Scientist: The target is the chi subunit of DNA polymerase III from Gammaproteobacteria.

Target sequence: MNAIFWILSDQQQAPAHAKAANVTAHIHYACVLAADLYRQNKKLLIGVENQDQAHIVDDWLWQFEADRFIPHNLPGEGPHYGSPVEINWEPSQQRRGCFVNMCQTLPDYVGKLKGVNEWHDFVPNDDVGKAAARERYKLLKQAGFNLTTNQIPDSIV

Starting binder: SLKLNPVVLQRFFEKYPEVWEELFDVLGGGKSGKEIFEEVINSEQEVFESLLTEEQREELEKIVEEQ

This is the structural model for those sequences.
Amino acid sequence: MNAIFWILSDQQQAPAHAKAANVTAHIHYACVLAADLYRQNKKLLIGVENQDQAHIVDDWLWQFEADRFIPHNLPGEGPHYGSPVEINWEPSQQRRGCFVNMCQTLPDYVGKLKGVNEWHDFVPNDDVGKAAARERYKLLKQAGFNLTTNQIPDSIV
Amino acid sequence: SLKLNPVVLQRFFEKYPEVWEELFDVLGGGKSGKEIFEEVINSEQEVFESLLTEEQREELEKIVEEQ
């Protein structure tokens, strides 16, 4: 199983429209990545810690690139068979090849995720977020994941 | 007229994202994507349908019947 940690450099900030909406660079890039994975015809779960975080991500998915439609749902919404992009704080009931982690600590449901072959994670540019990301990286490495790190391109910022 | 609901529209825009782009151009005016999506269901169905080709309308009808 492959895991990619997307690194936000200390100098990278949210774009102006995300800042105006009080949306962090971390949340913005999660939405950009989710849209990119969707456009590759991949099904994904955006894993969050709780319902409030899920609503923040959901709201930004509707706004960050509003002229481009991204089919996405919170639990209890959308088609019975699920949407290509699911946001949830519990395990998905469907197999999804991509997991996009927004949790600070590894979520309790990690062991219940089925079919994941691409793990996407983030290194935020604040000290608390960096420390949490280092712990997640260590735990995934111990679990036998093939880890890589990529710098988030400035052109996306 | 066709019965539009969130599931029908999501399936349709997934298949025809170019129609969403046209709709955003016509209805956008500082609205969020969520607001535009809800407006199609609630009040702007005629505008939405006016953007469709014959093929796209036939597919919309098929999606409605499947729901």

Colleague: All structures and effects here are computed predictions and may not reflect real binding.

Scientist: Is the R11F/G33K variant a stronger binder?

Colleague: Yes, it's predicted to be stronger, and becomes the working design. In binder helix 1, position 11 trades a hydrogen bond to target Y81 for packing against P71 and P84. In helix 3, glycine made one backbone hydrogen bond with target W62; lysine reaches the backbone of W62, E65, A66 and R68, plausibly suiting their carbonyl oxygens. The pose also shifts, so credit is hard to assign.

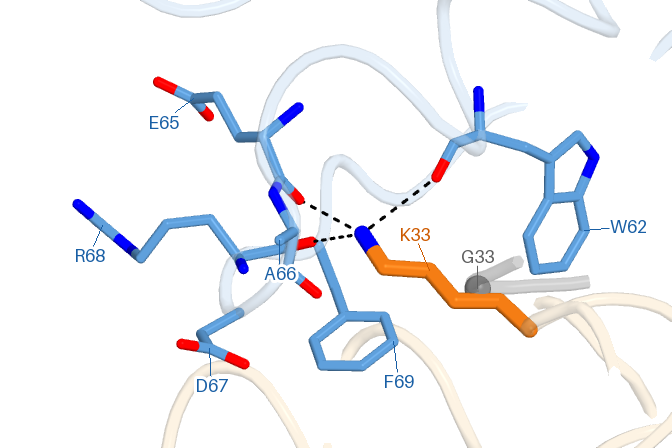
G33K beside target W62 and E65 to F69, with the old residue gray, the new orange and the target blue. In every panel, a dashed line is a polar contact in that particular model; the text goes by what most predictions agree on, which may be fewer bonds.

Scientist: Would you keep Q10W/F37S or drop it?

Colleague: Drop it; predicted binding suffers badly, and no reliable pose emerges. Binder Q10, in helix 1, hydrogen-bonded to target H72, while F37, in helix 3, lay against target W62 and F69. Tryptophan may crowd the first site, and serine underfill the second.

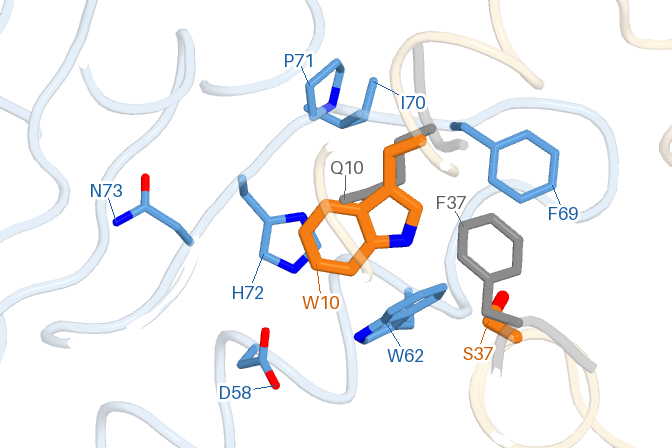
Q10W/F37S near target W62, F69, P71 and H72.

Scientist: With E14H/Q67D, would the complex be more or less stable?

Colleague: Much less stable, in the prediction. Binder E14, in helix 1, formed salt bridges with target R39 and R68. Histidine loses both and rests against target Y38. The binder's last residue, 67, still touches target P79, so I suspect the missing charge at 14.

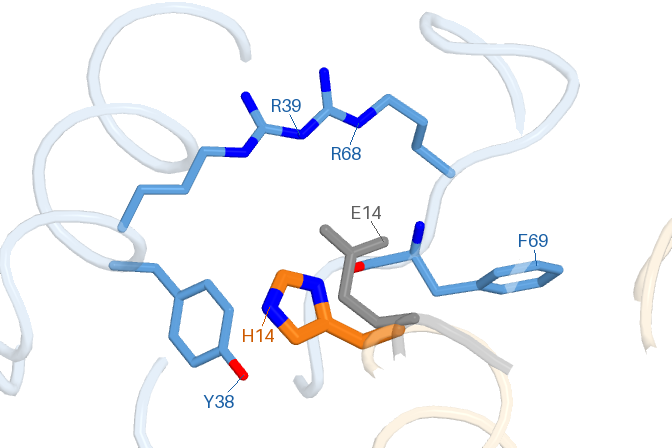
E14H among target Y38, R39, R68 and F69.

Scientist: Does K34W/F37Q bind more strongly than the working design?

Colleague: No, modelled binding weakens sharply, leaving the binder's placement uncertain. Its helix 3 gives up the lysine that paired with target D58 and D59 and the ring that covered target W62 and F69. Either loss could matter.

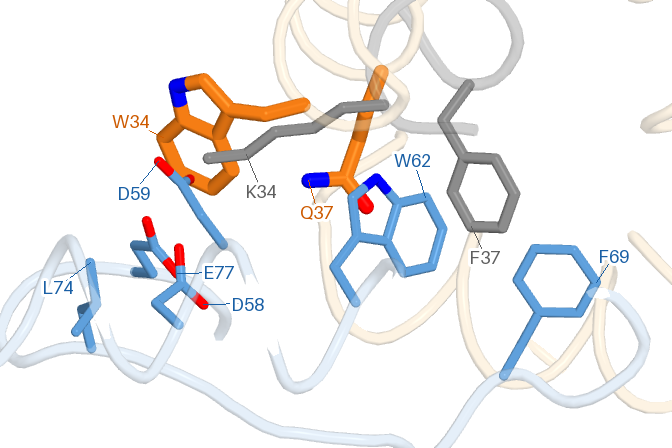
K34W/F37Q near target D58, D59, W62 and F69.

Scientist: Is P6F/E18D deleterious to binding?

Colleague: No, it's predicted to be advantageous, so we carry both forward. Binder position 6, in helix 1, touches target W62 before and after, though an aromatic ring may cover it better. Position 18, in helix 2, has no lasting contact either way. Binder Q10 also gains a hydrogen bond to target I70's backbone, while K34 loses target D59.

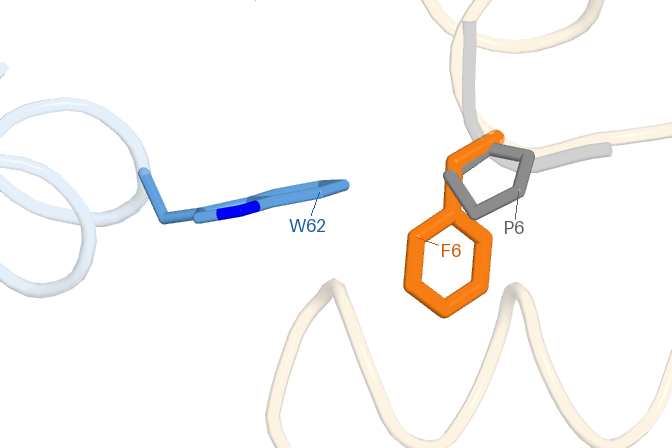
P6F beside target W62.

Scientist: Does F11V/E14D favour binding or disfavour it?

Colleague: It disfavours predicted binding. Both helix 1 side chains get shorter. Valine keeps target P71 but loses P84. Aspartate keeps the bridge to target R68 and hydrogen-bonds to Y38, but loses R39 and F69. Reach seems to matter as well as charge.

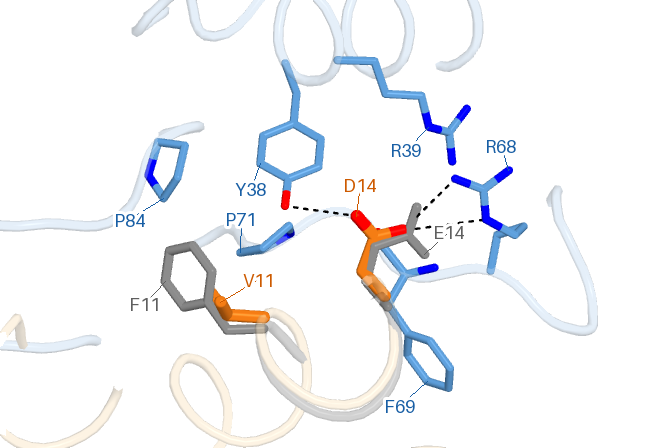
F11V/E14D near target Y38, R39, R68, P71 and P84.

Scientist: Is K33E/K34I a stronger binder?

Colleague: No, it's expected to be far weaker, with no trustworthy pose. Glutamate at binder 33 can't donate lysine's hydrogen bonds to the target backbone, and isoleucine at 34 can't pair with target D58.

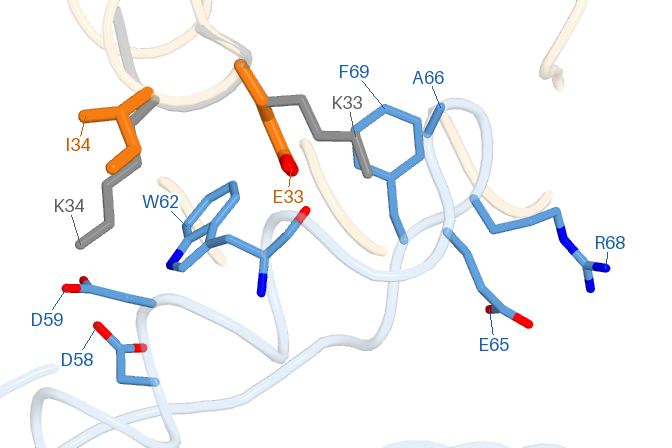
K33E/K34I overlaid on the earlier pose, near target D58, W62, E65, A66 and R68.

Scientist: Keep or drop V7P/F11L?

Colleague: Drop it; computed binding falls steeply. In binder helix 1, position 7 keeps target P79 but loses S83, and proline may strain the helix. Leucine at 11, like valine, reaches target P71 without P84.

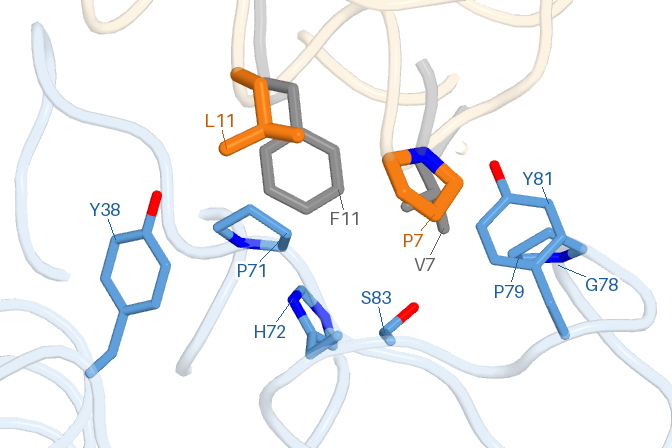
V7P/F11L near target P71, P79 and S83.

Scientist: Would K33R/F37L make the complex more or less stable?

Colleague: Far less stable, as modelled. Arginine at binder 33 keeps all the partners lysine had, whereas leucine at 37 holds target W62 but loses F69. That points toward the missing ring, without clearing arginine.

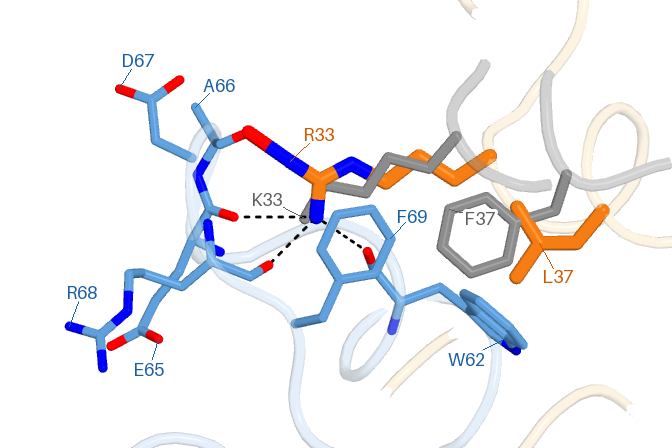
K33R/F37L beside target W62 and E65 to F69.

Scientist: Does F13S/K34E give stronger binding than the working design?

Colleague: No, predicted binding is much weaker, and the pose is unresolved. Binder F13, in helix 1, leaned on target F69, which serine is probably too small to cover. Glutamate at 34 would put a negative charge near target D58, replacing a salt bridge.

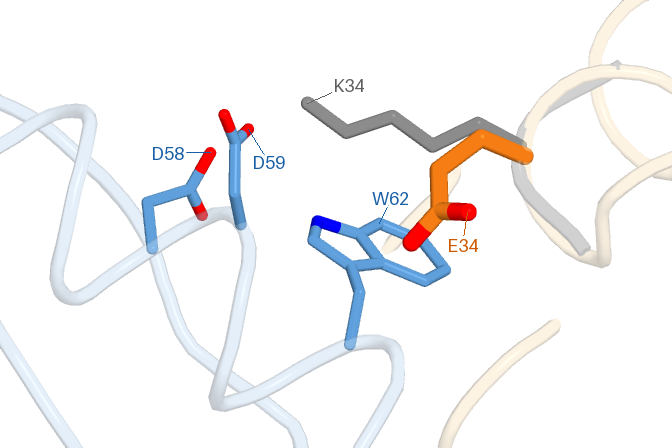
K34E overlaid on the earlier pose, near target D58, D59 and W62.

Scientist: Is E22K/F24K deleterious?

Colleague: No, it's advantageous in the prediction, and becomes the working design. Neither of these binder helix 2 positions had a persistent contact in the previous working design. K22 still has none, but K24 forms a salt bridge with target D67. That is the likeliest reason, though the added positive charge overall may also help.

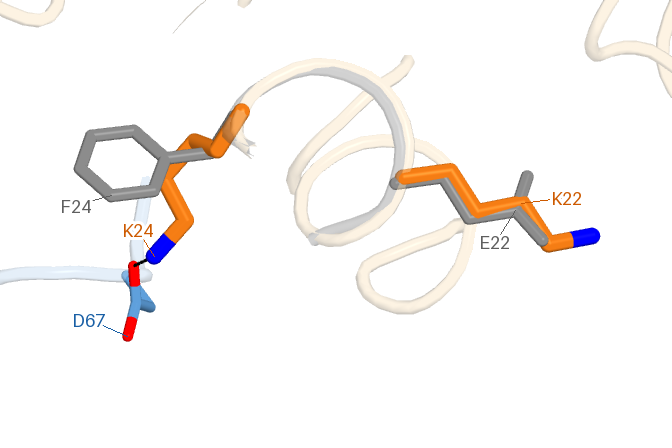
E22K/F24K with target D67.

Scientist: Does K33I/Q67H favour or disfavour binding?

Colleague: It strongly disfavours modelled binding. Isoleucine at binder 33 still meets target W62 but loses all the backbone hydrogen bonds, as a hydrocarbon side chain must. Histidine at the binder's end only grazes target P79 and Y81, and binder E14 loses target R39.

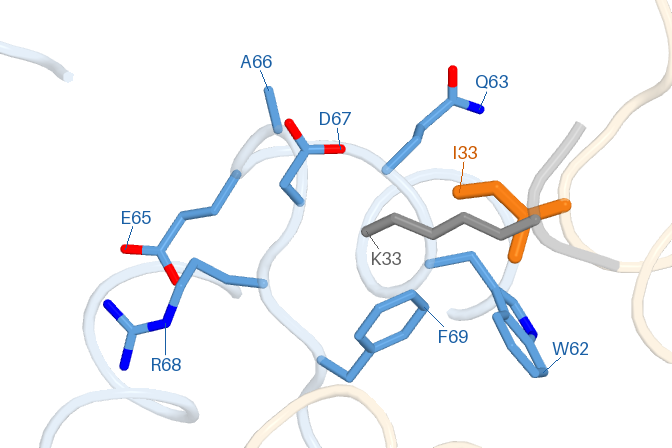
K33I beside target W62, Q63 and E65 to F69.

Scientist: Is K24F/F37Y a stronger binder?

Colleague: No, it's predicted to be far weaker, without a dependable pose. Restoring phenylalanine at binder 24 removes the bridge to target D67. Tyrosine at 37 adds a hydroxyl that may sit poorly by target W62 and F69.

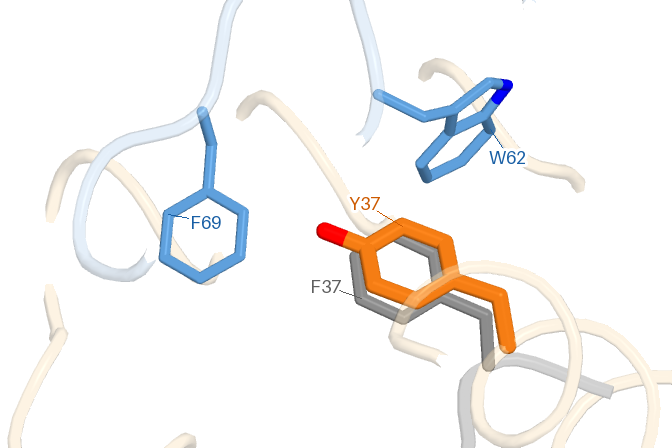
F37Y beside target W62 and F69.

Scientist: Would you keep F6Y/K33I?

Colleague: Drop it; expected binding suffers greatly, and no clear pose forms. Binder 33 again lacks its hydrogen-bond donor, so we can't tell whether tyrosine at 6 would suit target W62.

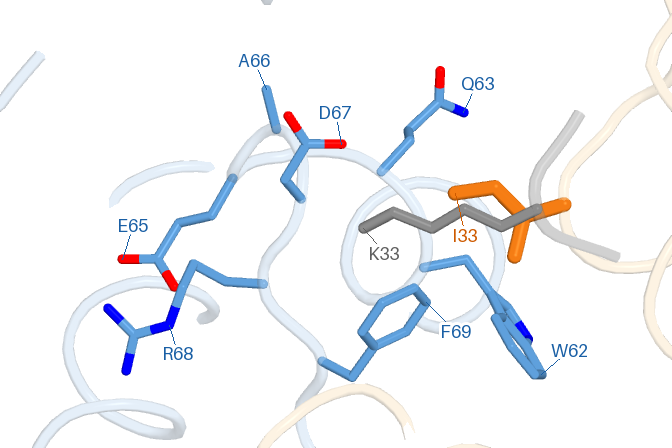
K33I near target W62, Q63 and E65 to F69.

Scientist: With E21M/F37Y, is the complex more or less stable?

Colleague: Much less stable, by prediction. In binder helix 2, methionine replaces a negative charge near target D67 with packing, and Y37 still contacts target W62 and F69. The contacts don't explain the drop, though both designs containing F37Y fare poorly.

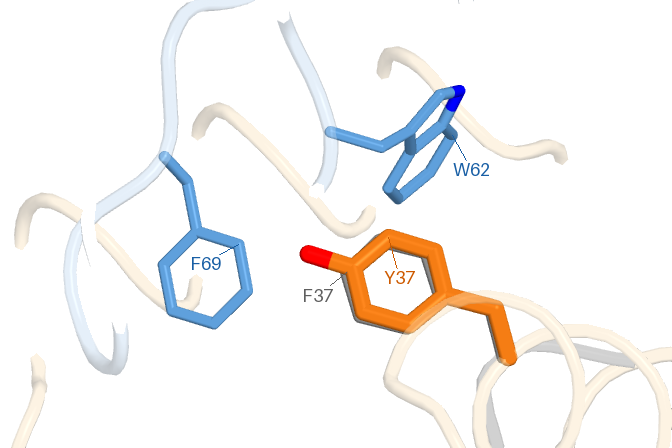
F37Y with target W62 and F69.

Scientist: Does F6L/Q67I bind more strongly than the working design?

Colleague: No, predicted binding about matches it, so the working design stays. Leucine at binder 6 keeps target W62 and adds E77, while isoleucine at 67 keeps target P79. Binder K34 gains a bridge to target E77 as E14 loses target R39. An aromatic ring at 6 seems optional.

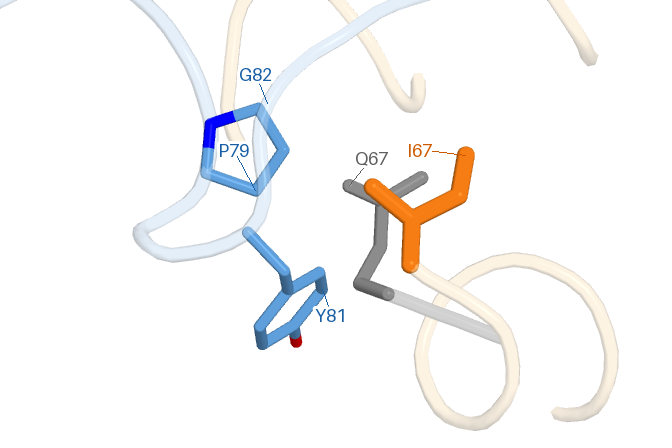
Q67I near target P79, Y81 and G82.

Scientist: Is V7Q/E14H deleterious?

Colleague: Yes, severely so in the model. Glutamine at binder 7 keeps target P79 and exchanges S83 for G78. Histidine at 14 hydrogen-bonds to target Y38 but again loses both arginine bridges, the likelier cause.

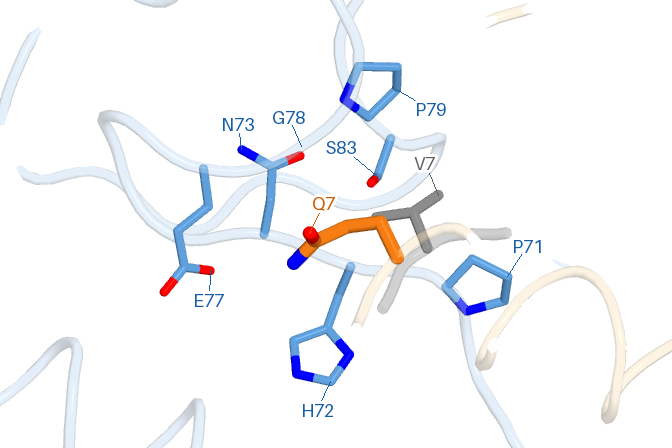
V7Q near target G78, P79 and S83.

Scientist: Which design comes out best overall?

Colleague: The one combining P6F/R11F/E18D/E22K/F24K/G33K. It's predicted to bind far better than the start, with a confidently modelled interface.

Its sequence: SLKLNFVVLQFFFEKYPDVWEKLKDVLGGGKSKKEIFEEVINSEQEVFESLLTEEQREELEKIVEEQ

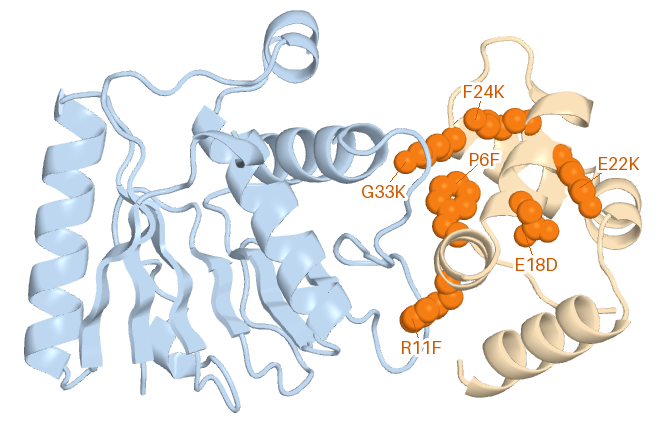
The final complex, with the target pale blue, the binder pale orange and substituted side chains as orange spheres.

Scientist: What does this target want from a binder?

Colleague: Substitutions came in pairs, so individual roles are inferred. The predictions favour nonpolar cover for target W62 and F69, from binder F37, F13 and phenylalanine or leucine at 6. They favour F11 spanning target P71 and P84, with V7 against P79 and Q10 hydrogen-bonding to H72. They also favour well-placed charges: binder K33 toward the backbone of target W62, E65, A66 and R68, binder E14 toward target R39 and R68, binder K34 toward target D58 and D59, and binder K24 toward target D67.

The predictions argue against smaller side chains at binder 11, 13 or 37, tyrosine at 37, proline at 7, tryptophan at 10, shortening or neutralising E14, and acidic or hydrophobic replacements for K33 and K34.